The target is a DUF1735 domain-containing protein from Bacteroidota.

Target sequence: MFMAAAWALTGCEKLNKVNFEHKIDVYFDVNPVNPGNYTYAEVVVTNDIEEVLNDYKGSLDKLQSLKIIGFEMTVEFPAGSTFDPYDNLDAYISAGNLGEGLIATIDPVPDGGLTTIAFYAEDLELVDYFQYDTFTLWVKGSNSGQTIGVTSFKVTMKVAVETQVL

Starting binder sequence: MDLKAIFAGNERLYDRTIRLFEKNKGGAEVVFIAAEGPDARTEADRAAIREYYREYLERKKKEKEKQ

A model of the two together, with the target as the first chain:
């Protein structure tokens, strides 16, 4: 039982992939609007995934998979504001020359005075989108209720990341 | 390029843009998008905001290099 056995275990570096979760918070405001269909948000987000990957000894060119595993939207202000005015919401990502990709949906938006809603996460591979320095988050949908005043939202995106390591 | 000039006297919209930019830790440009209403942005306004964001990131990079 020698160092050769240890090297054989190290030789399982063919399984040298790391999986982790990464959370991205994005904040935006929505002006009051009449009932209708809108693009509520267009937010250009600085992509920090390369720095995160470096912490795991990965890199952009070793990134194997990046998928949404959670997408939540929260009303932060004003107090008492809820999602009740909204009927449906969709979230999209774009970057560089890539077109919009659907990443999350909620249709219908549940009634009941909710201040946080969880979208259905789409099974879209995002590796190509995260090769750019920035990406754009889009939130679109409809509201049959009148909104009053400016409403402040937070989006929390949780992604499952798979990268090769050194 | 002065971001206040882009907002043409809409101090409330300017202050909120700055607050949201800071809340996103300088890592996001926030464009208020309403299909209608007084705060709807033109494509020219959106382009000017993107230019401001690019210049902001450059300035922050230089500040970190000095400190």
């Amino acid at each position: 039982m020698f160092m050769a056995a240890a090297w054989a275990l190290t030789g399982c570096e063919k399984l040298n992939k790391v999986n982790f979760e990464h959370k991205i918070d994005v904040y935006f405001d929505v002006n009051p609007v009449n009932p209708g269909n809108y693009t509520y948000a267009e937010v250009v987000v600085t992509n920090d995934i390369e720095e995160v990957l470096n912490d795991y000894k990965g890199s952009l060119d070793k990134l194997q998979s990046l998928k949404i595993i959670g997408f939540e939207m929260t009303v932060e202000f004003p107090a008492g504001s809820t999602f009740d005015p909204y009927d449906n919401l969709d979230a999209y990502i774009s970057a560089g020359n890539l077109g919009e990709g659907l990443i999350a949906t909620i249709d219908p938006v549940p009634d009941g005075g909710l201040t946080t809603i969880a979208f259905y996460a789409e099974d879209l591979e995002l590796v190509d989108y995260f090769q750019y320095d920035t990406f754009t988050l889009w939130v679109k949908g409809s509201n049959s209720g009148q909104t009053i005043g400016v409403t402040s939202f937070k989006v929390t995106m949780k992604v499952a990341v798979e990268t090769q390591v050194l | 390029m002065d971001l206040k000039a882009i907002f043409a006297g809409n101090e409330r919209l300017y202050d909120r843009t700055i607050r949201l930019f800071e809340k996103n830790k300088g890592g996001a440009e926030v464009v208020f998008i309403a299909a209608e209403g007084p705060d709807a942005r033109t494509e020219a306004d959106r382009a000017a905001i993107r230019e401001y964001y690019r210049e902001y990131l450059e300035r922050k990079k230089k500040e970190k290099e000095k400190q």

Every structure and outcome described here is a computed prediction, and none comes from an experiment.

The first round makes the substitution K23F in the binder's second helix, and the design ranks worse. A flexible, positively charged side chain gives way to an aromatic ring. Neither version has a reliably modelled position on the target, so the drop cannot be traced to a contact. The starting design remains the template, the best design so far on which each round builds.

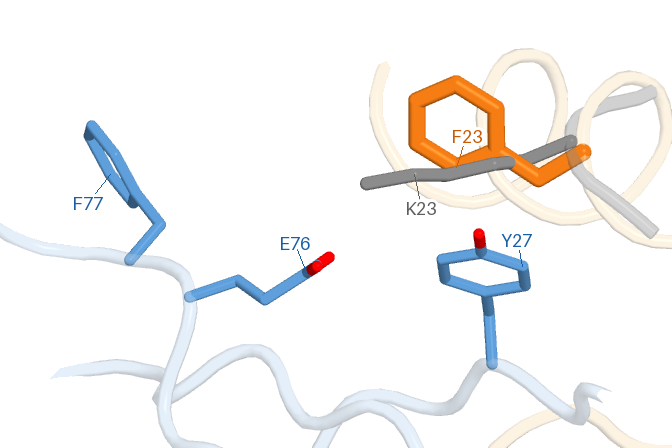
K23F near target Y27, E76 and F77, with the old side chain in gray, the new one in orange and target residues in blue. Throughout, dashed lines are the polar contacts of just the one model drawn; the description keeps to bonds found in a majority of the models.

Round 2 pairs G27F with I33L, and predicted affinity is lower. Both are loop positions in the binder: one trades a flexible glycine for a bulky ring, and the other moves the branch point of a hydrophobic side chain. The docking stays uncertain, and neither substitution can be singled out.

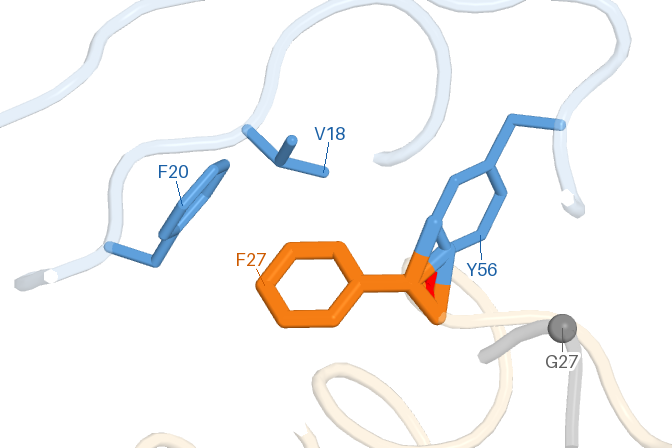
G27F with target V18, F20 and Y56, the old binder laid onto the new pose.

R16H and E29K together, in round 3, are expected to reduce affinity. The first largely removes a positive charge from the binder's second helix, and the second reverses a charge on its strand. Once more there is no dependable model of the complex to explain the result.

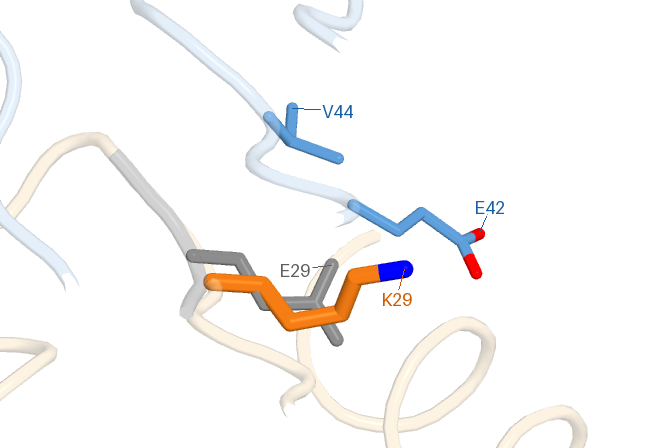
E29K beside target E42 and V44.

With G27T alone in round 4, predicted binding is essentially unchanged. This variant does settle into a defined position. The new loop threonine lies against target I24 and D25, hydrogen bonds to the backbone of D25, and pairs its own backbone with that of target T46. Plausible contacts do not guarantee a better ranking, and the template keeps its glycine.

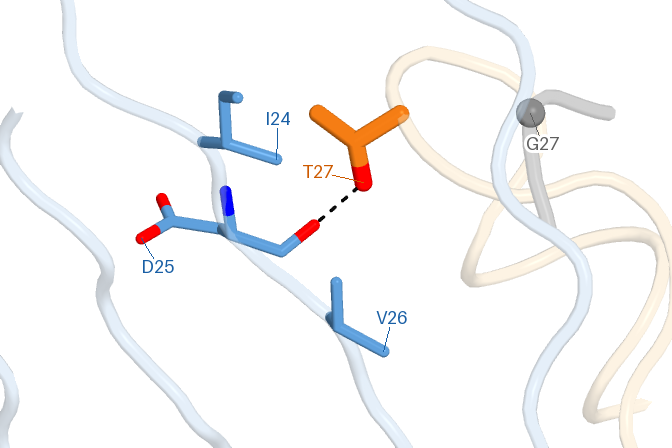
G27T with target I24, D25 and V26, the old binder laid onto the new pose.

Round 5 combines E29M and I33V, and predicted affinity is far higher. Where the template had no settled placement, binder M29 now forms a backbone hydrogen bond with target V44, as neighboring strands do in a sheet. Binder V33, in the following loop, only grazes target D29, N31 and Y40.

One possible explanation is that losing the glutamate eases repulsion from an acidic surface that includes target E42. Lysine at this position brought no gain when paired with R16H, however, so charge may be only part of it, and the smaller side chain at 33 may matter too. The two effects cannot be separated. Both substitutions enter the template.

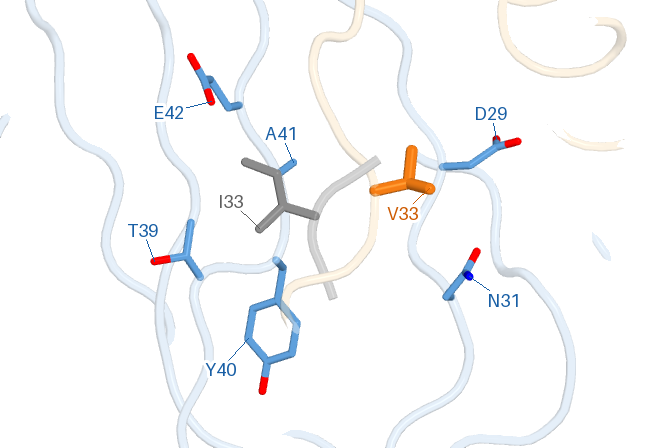
I33V among target D29, N31, T39, Y40, A41 and E42.

In round 6, V31H ranks far worse. The valine, just past the binder's strand, makes a backbone hydrogen bond with target E42 and rests against both E42 and V44. Histidine keeps the interactions with E42 but loses V44. Nearby, binder F32 loses target T39, while binder V33 picks up T39 and E42. The larger, more polar ring probably fits this spot poorly and shifts the loop.

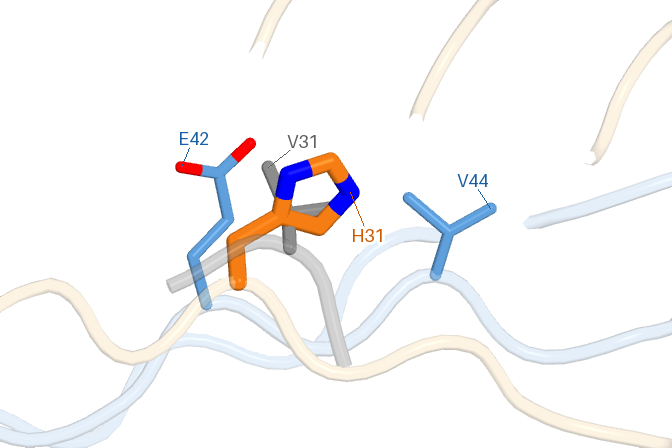
V31H next to target E42 and V44.

Predicted binding is improved by T17M in round 7. This residue in the binder's second helix makes no lasting contact with the target as either threonine or methionine, so the contacts do not explain the gain. Methionine generally suits a helix better than a beta-branched threonine, and it may steady the binder's own fold. M17 is carried forward in the template.

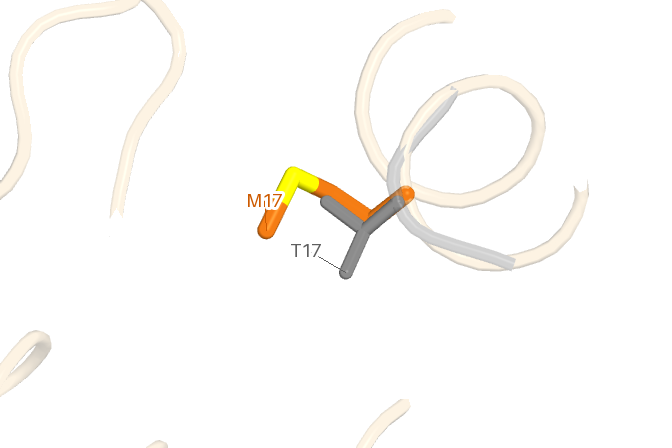
T17M, with no target residue close enough to be drawn.

Round 8 introduces L20D, and predicted affinity is lower. From the same helix, the leucine sits against target F28 and D29. Aspartate gives up that packing and brings a negative charge close to D29. Binder K23 switches its salt bridge from target E76 to D29, binder F32 loses target E42, and binder D39 loses its hydrogen bond to target N31. New hydrogen bonds from binder K23 to target S152 and from binder G27 to target T46 do not make up the difference. Lost hydrophobic cover and charge repulsion are the likely costs.

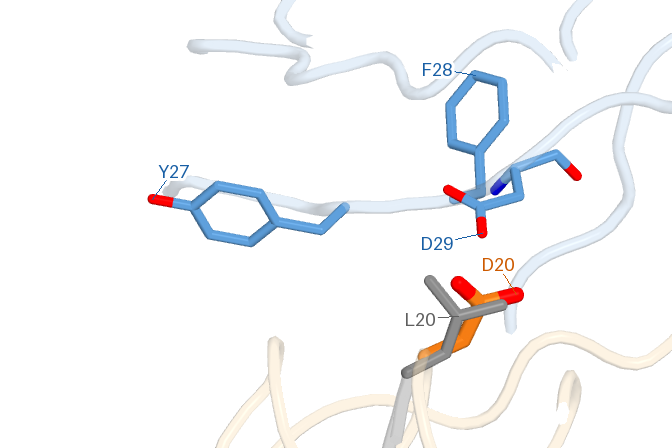
L20D facing target Y27, F28 and D29.

E36D, in round 9, is expected to reduce affinity. The binder's loop glutamate hydrogen bonds to target Y38 and lies against it. Aspartate has the same charge but is one carbon shorter, and it holds no consistent contact. The contacts of binder F32 with target E42 and binder D39 with target N31 also disappear. Reach seems to matter here, since keeping the charge is not enough.

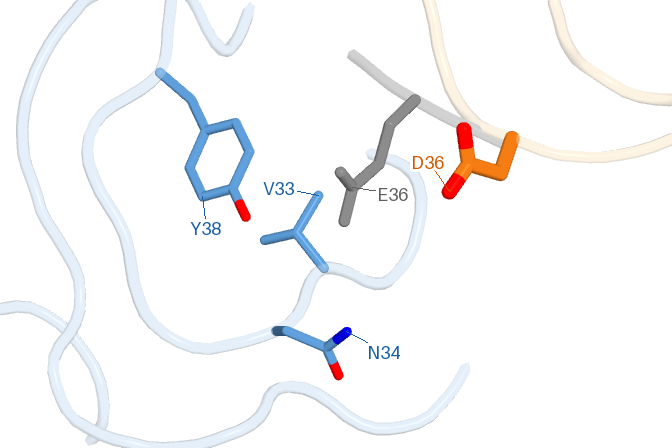
E36D near target V33, N34 and Y38.

Round 10 tests R16Y, which ranks worse. In the template, this helical arginine forms a salt bridge with target D29, hydrogen bonds to target N31 and leans on target V150. Tyrosine keeps only the contact with V150. A ring can stand in for the hydrocarbon part of arginine, but the charged tip appears to be what suits the polar D29 and N31.

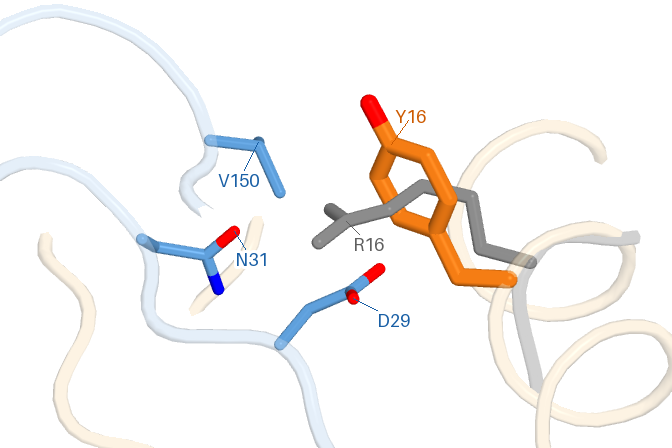
R16Y with target D29, N31 and V150.

For V31A in round 11, predicted binding is reduced. Alanine retains both the backbone hydrogen bond and the packing that valine makes with target E42, and binder R50 gains a contact with target V44. The contacts therefore offer little explanation. Valine favors an extended backbone and fills more space than alanine, and either property could help it hold this segment against the target's strand.

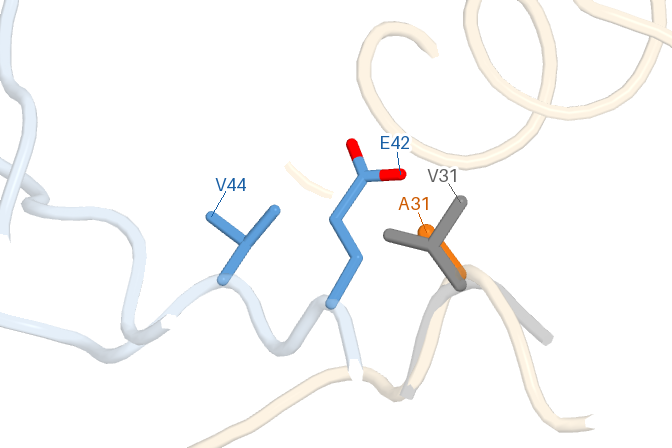
V31A beside target E42 and V44.

Round 12 brings K23R together with D39A, and predicted affinity is far lower. On the binder's helix, arginine does what lysine did, lying along target Y27 and forming a salt bridge with target E76. In the binder's loop, alanine cannot make the hydrogen bond that D39 made to target N31. Binder A34 gains contacts with target N31, Y38 and Y40, while binder F32 loses target E42. The missing hydrogen bond and rearranged loop are plausible causes, but a cost from arginine cannot be excluded.

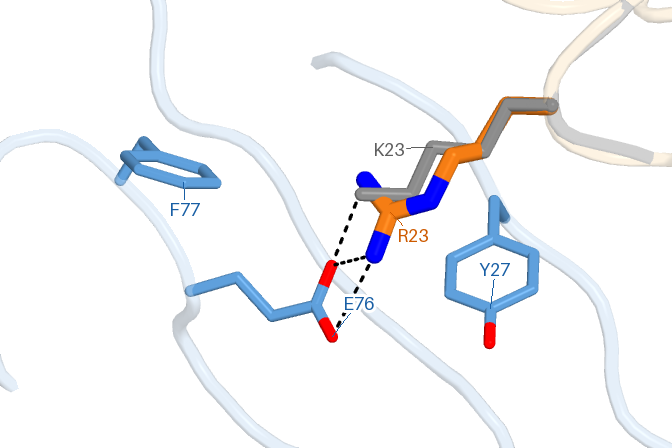
K23R with target Y27, E76 and F77.

E36Q with D39A ranks worse in round 13. Glutamine matches glutamate in length but lacks its charge, and it leaves target Y38 to rest against target V33. Binder A39 only brushes target N31, with the aspartate's hydrogen bond gone. Binder A34 again picks up target N31 and Y38, and binder F32 again loses target E42. Both designs containing D39A fall behind, which suggests that the aspartate is useful, though neither tests it alone.

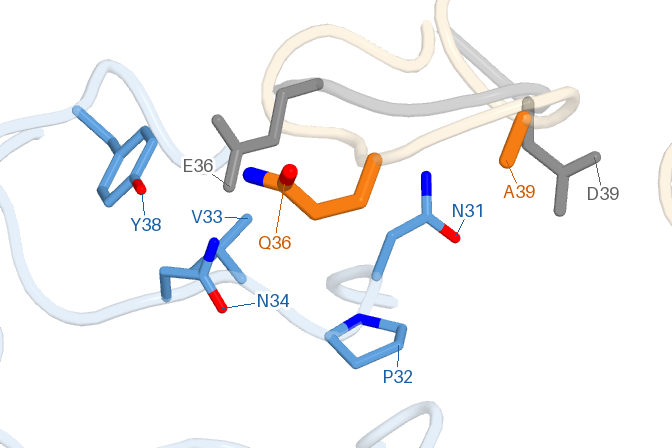
E36Q and D39A near target N31, P32, V33, N34 and Y38.

In round 14, K64A is expected to reduce affinity. The lysine, near the end of the binder's third helix, forms a salt bridge with E51 on a target helix, and alanine makes no stable contact in its place. Elsewhere, binder A34 gains target Y38 and Y40, binder E36 hydrogen bonds to target N34, and binder F32 loses target E42. The result suggests that even a charge pair near the binder's tail contributes.

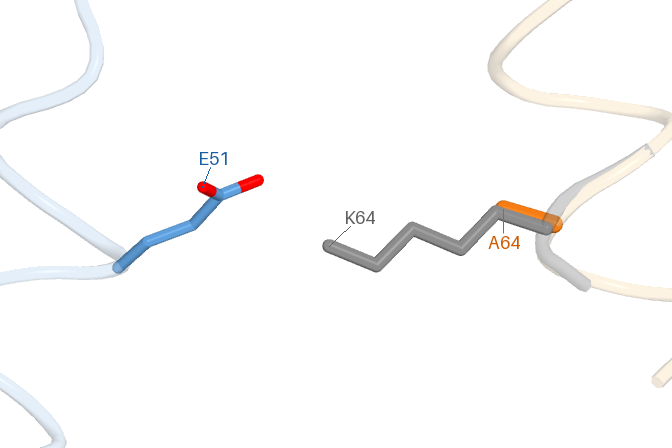
K64A opposite target E51.

Predicted binding is greatly reduced by V31D in round 15. The backbone hydrogen bond to target E42 survives, but a negative charge now sits close to that glutamate where valine used to pack. The neighbors loosen as well: binder V30 loses target V43, and binder F32 loses target T39 and E42. Repulsion probably adds to the cost of removing valine. Taken with histidine and alanine, this points to a preference for a medium-sized, branched, nonpolar side chain.

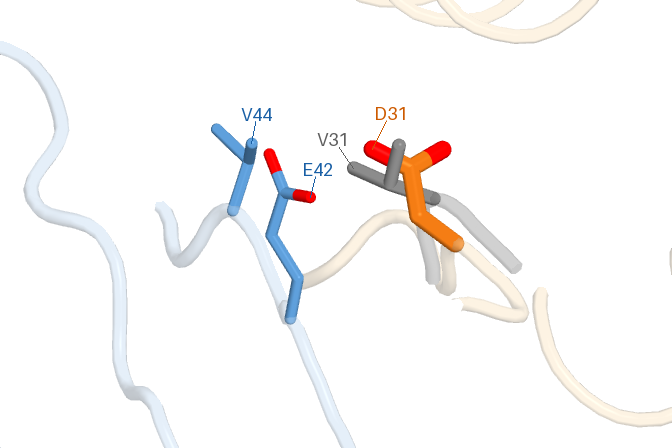
V31D next to target E42 and V44.

Round 16 makes M29P and V33A, and the design ranks far worse. In the template, binder M29 pairs its backbone with target V44, while binder V33 rests on target D29 and has a backbone hydrogen bond with target N31. The variant can no longer be placed on the target with any certainty. Proline lacks an amide hydrogen and tends to break strands, which makes it a likely culprit, but alanine also removes packing surface and the two are not tested apart.

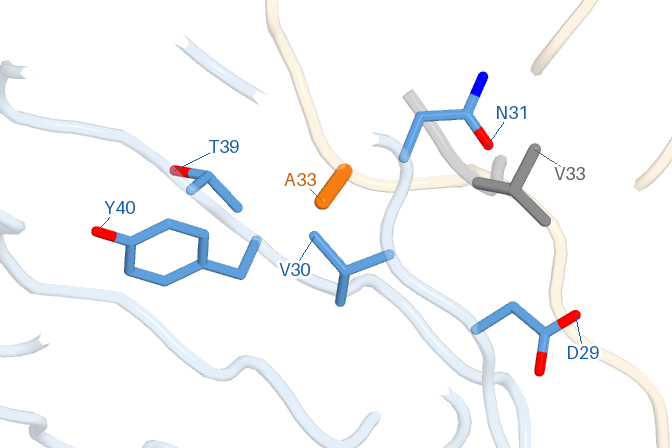
V33A with target D29, V30, N31, T39 and Y40, the variant laid onto the earlier design's pose.

With R50L in round 17, predicted affinity is far lower. The arginine reaches from the binder's third helix to form a salt bridge with target E42. Leucine is shorter and uncharged, and makes only a glancing contact with target V44. Binder D39 also loses its hydrogen bond to target N31. The arginine probably matters because it offsets the charge of a glutamate that the binder covers with V31 and F32.

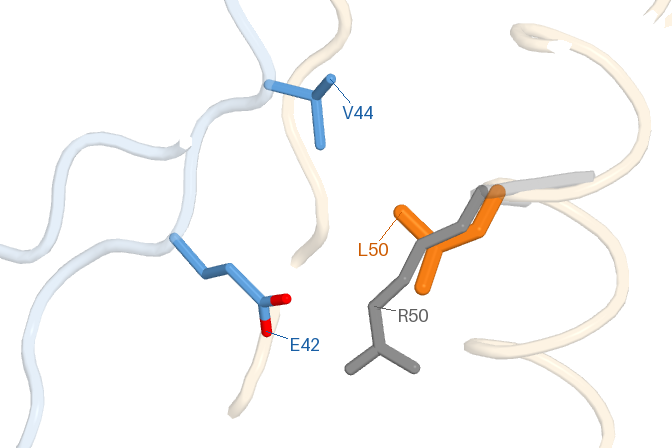
R50L near target E42 and V44.

The best design overall is the template from round 7, which carries T17M, E29M and I33V. It ranks far better than the starting design, and its interface is modelled with confidence.

Final binder sequence: MDLKAIFAGNERLYDRMIRLFEKNKGGAMVVFVAAEGPDARTEADRAAIREYYREYLERKKKEKEKQ

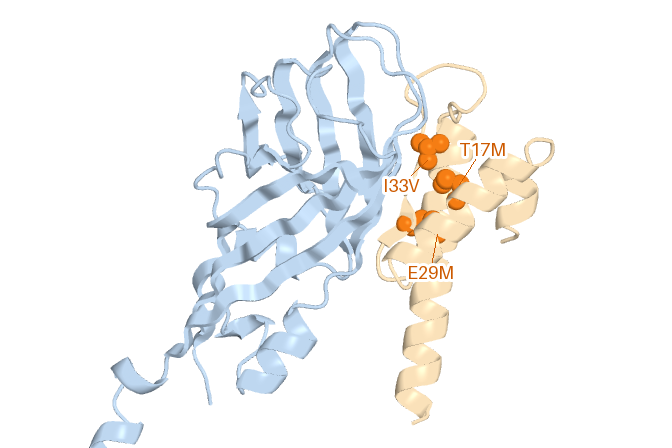
The whole final complex, with the target in pale blue, the binder in pale orange and the side chains that differ from the start as orange spheres.

The predictions favor a binder that lays an extended segment along the target's strand, with backbone hydrogen bonds from binder G27, M29 and V31 to target T46, V44 and E42. The side chains here are nonpolar. Valine leads the residues tried at binder position 31, and methionine at 29 with valine at 33 is favored as a pair. Binder V30 packs with target F28 and V43, and binder F32 spans target T39 to E42, although neither is varied. On the second helix, leucine at 20 covers target F28, and methionine at 17 helps without a steady target contact.

Around this core, the models favor long, positive side chains facing the target's acids: binder R16 at D29, K23 at E76, R50 at E42 and K64 at E51. The predicted loss is large when R50 is replaced, while the evidence for K23 is less direct. In the binder's loop, glutamate at 36 has the reach to meet target Y38, and aspartate at 39 appears useful for its hydrogen bond to target N31.

The predictions disfavor acidic side chains at binder positions 20 and 31, where they face target D29 and E42, as well as a bulky polar ring or a small alanine at 31. They also argue against shortening E36, against giving up the salt bridges and, less certainly, against proline in the pairing strand.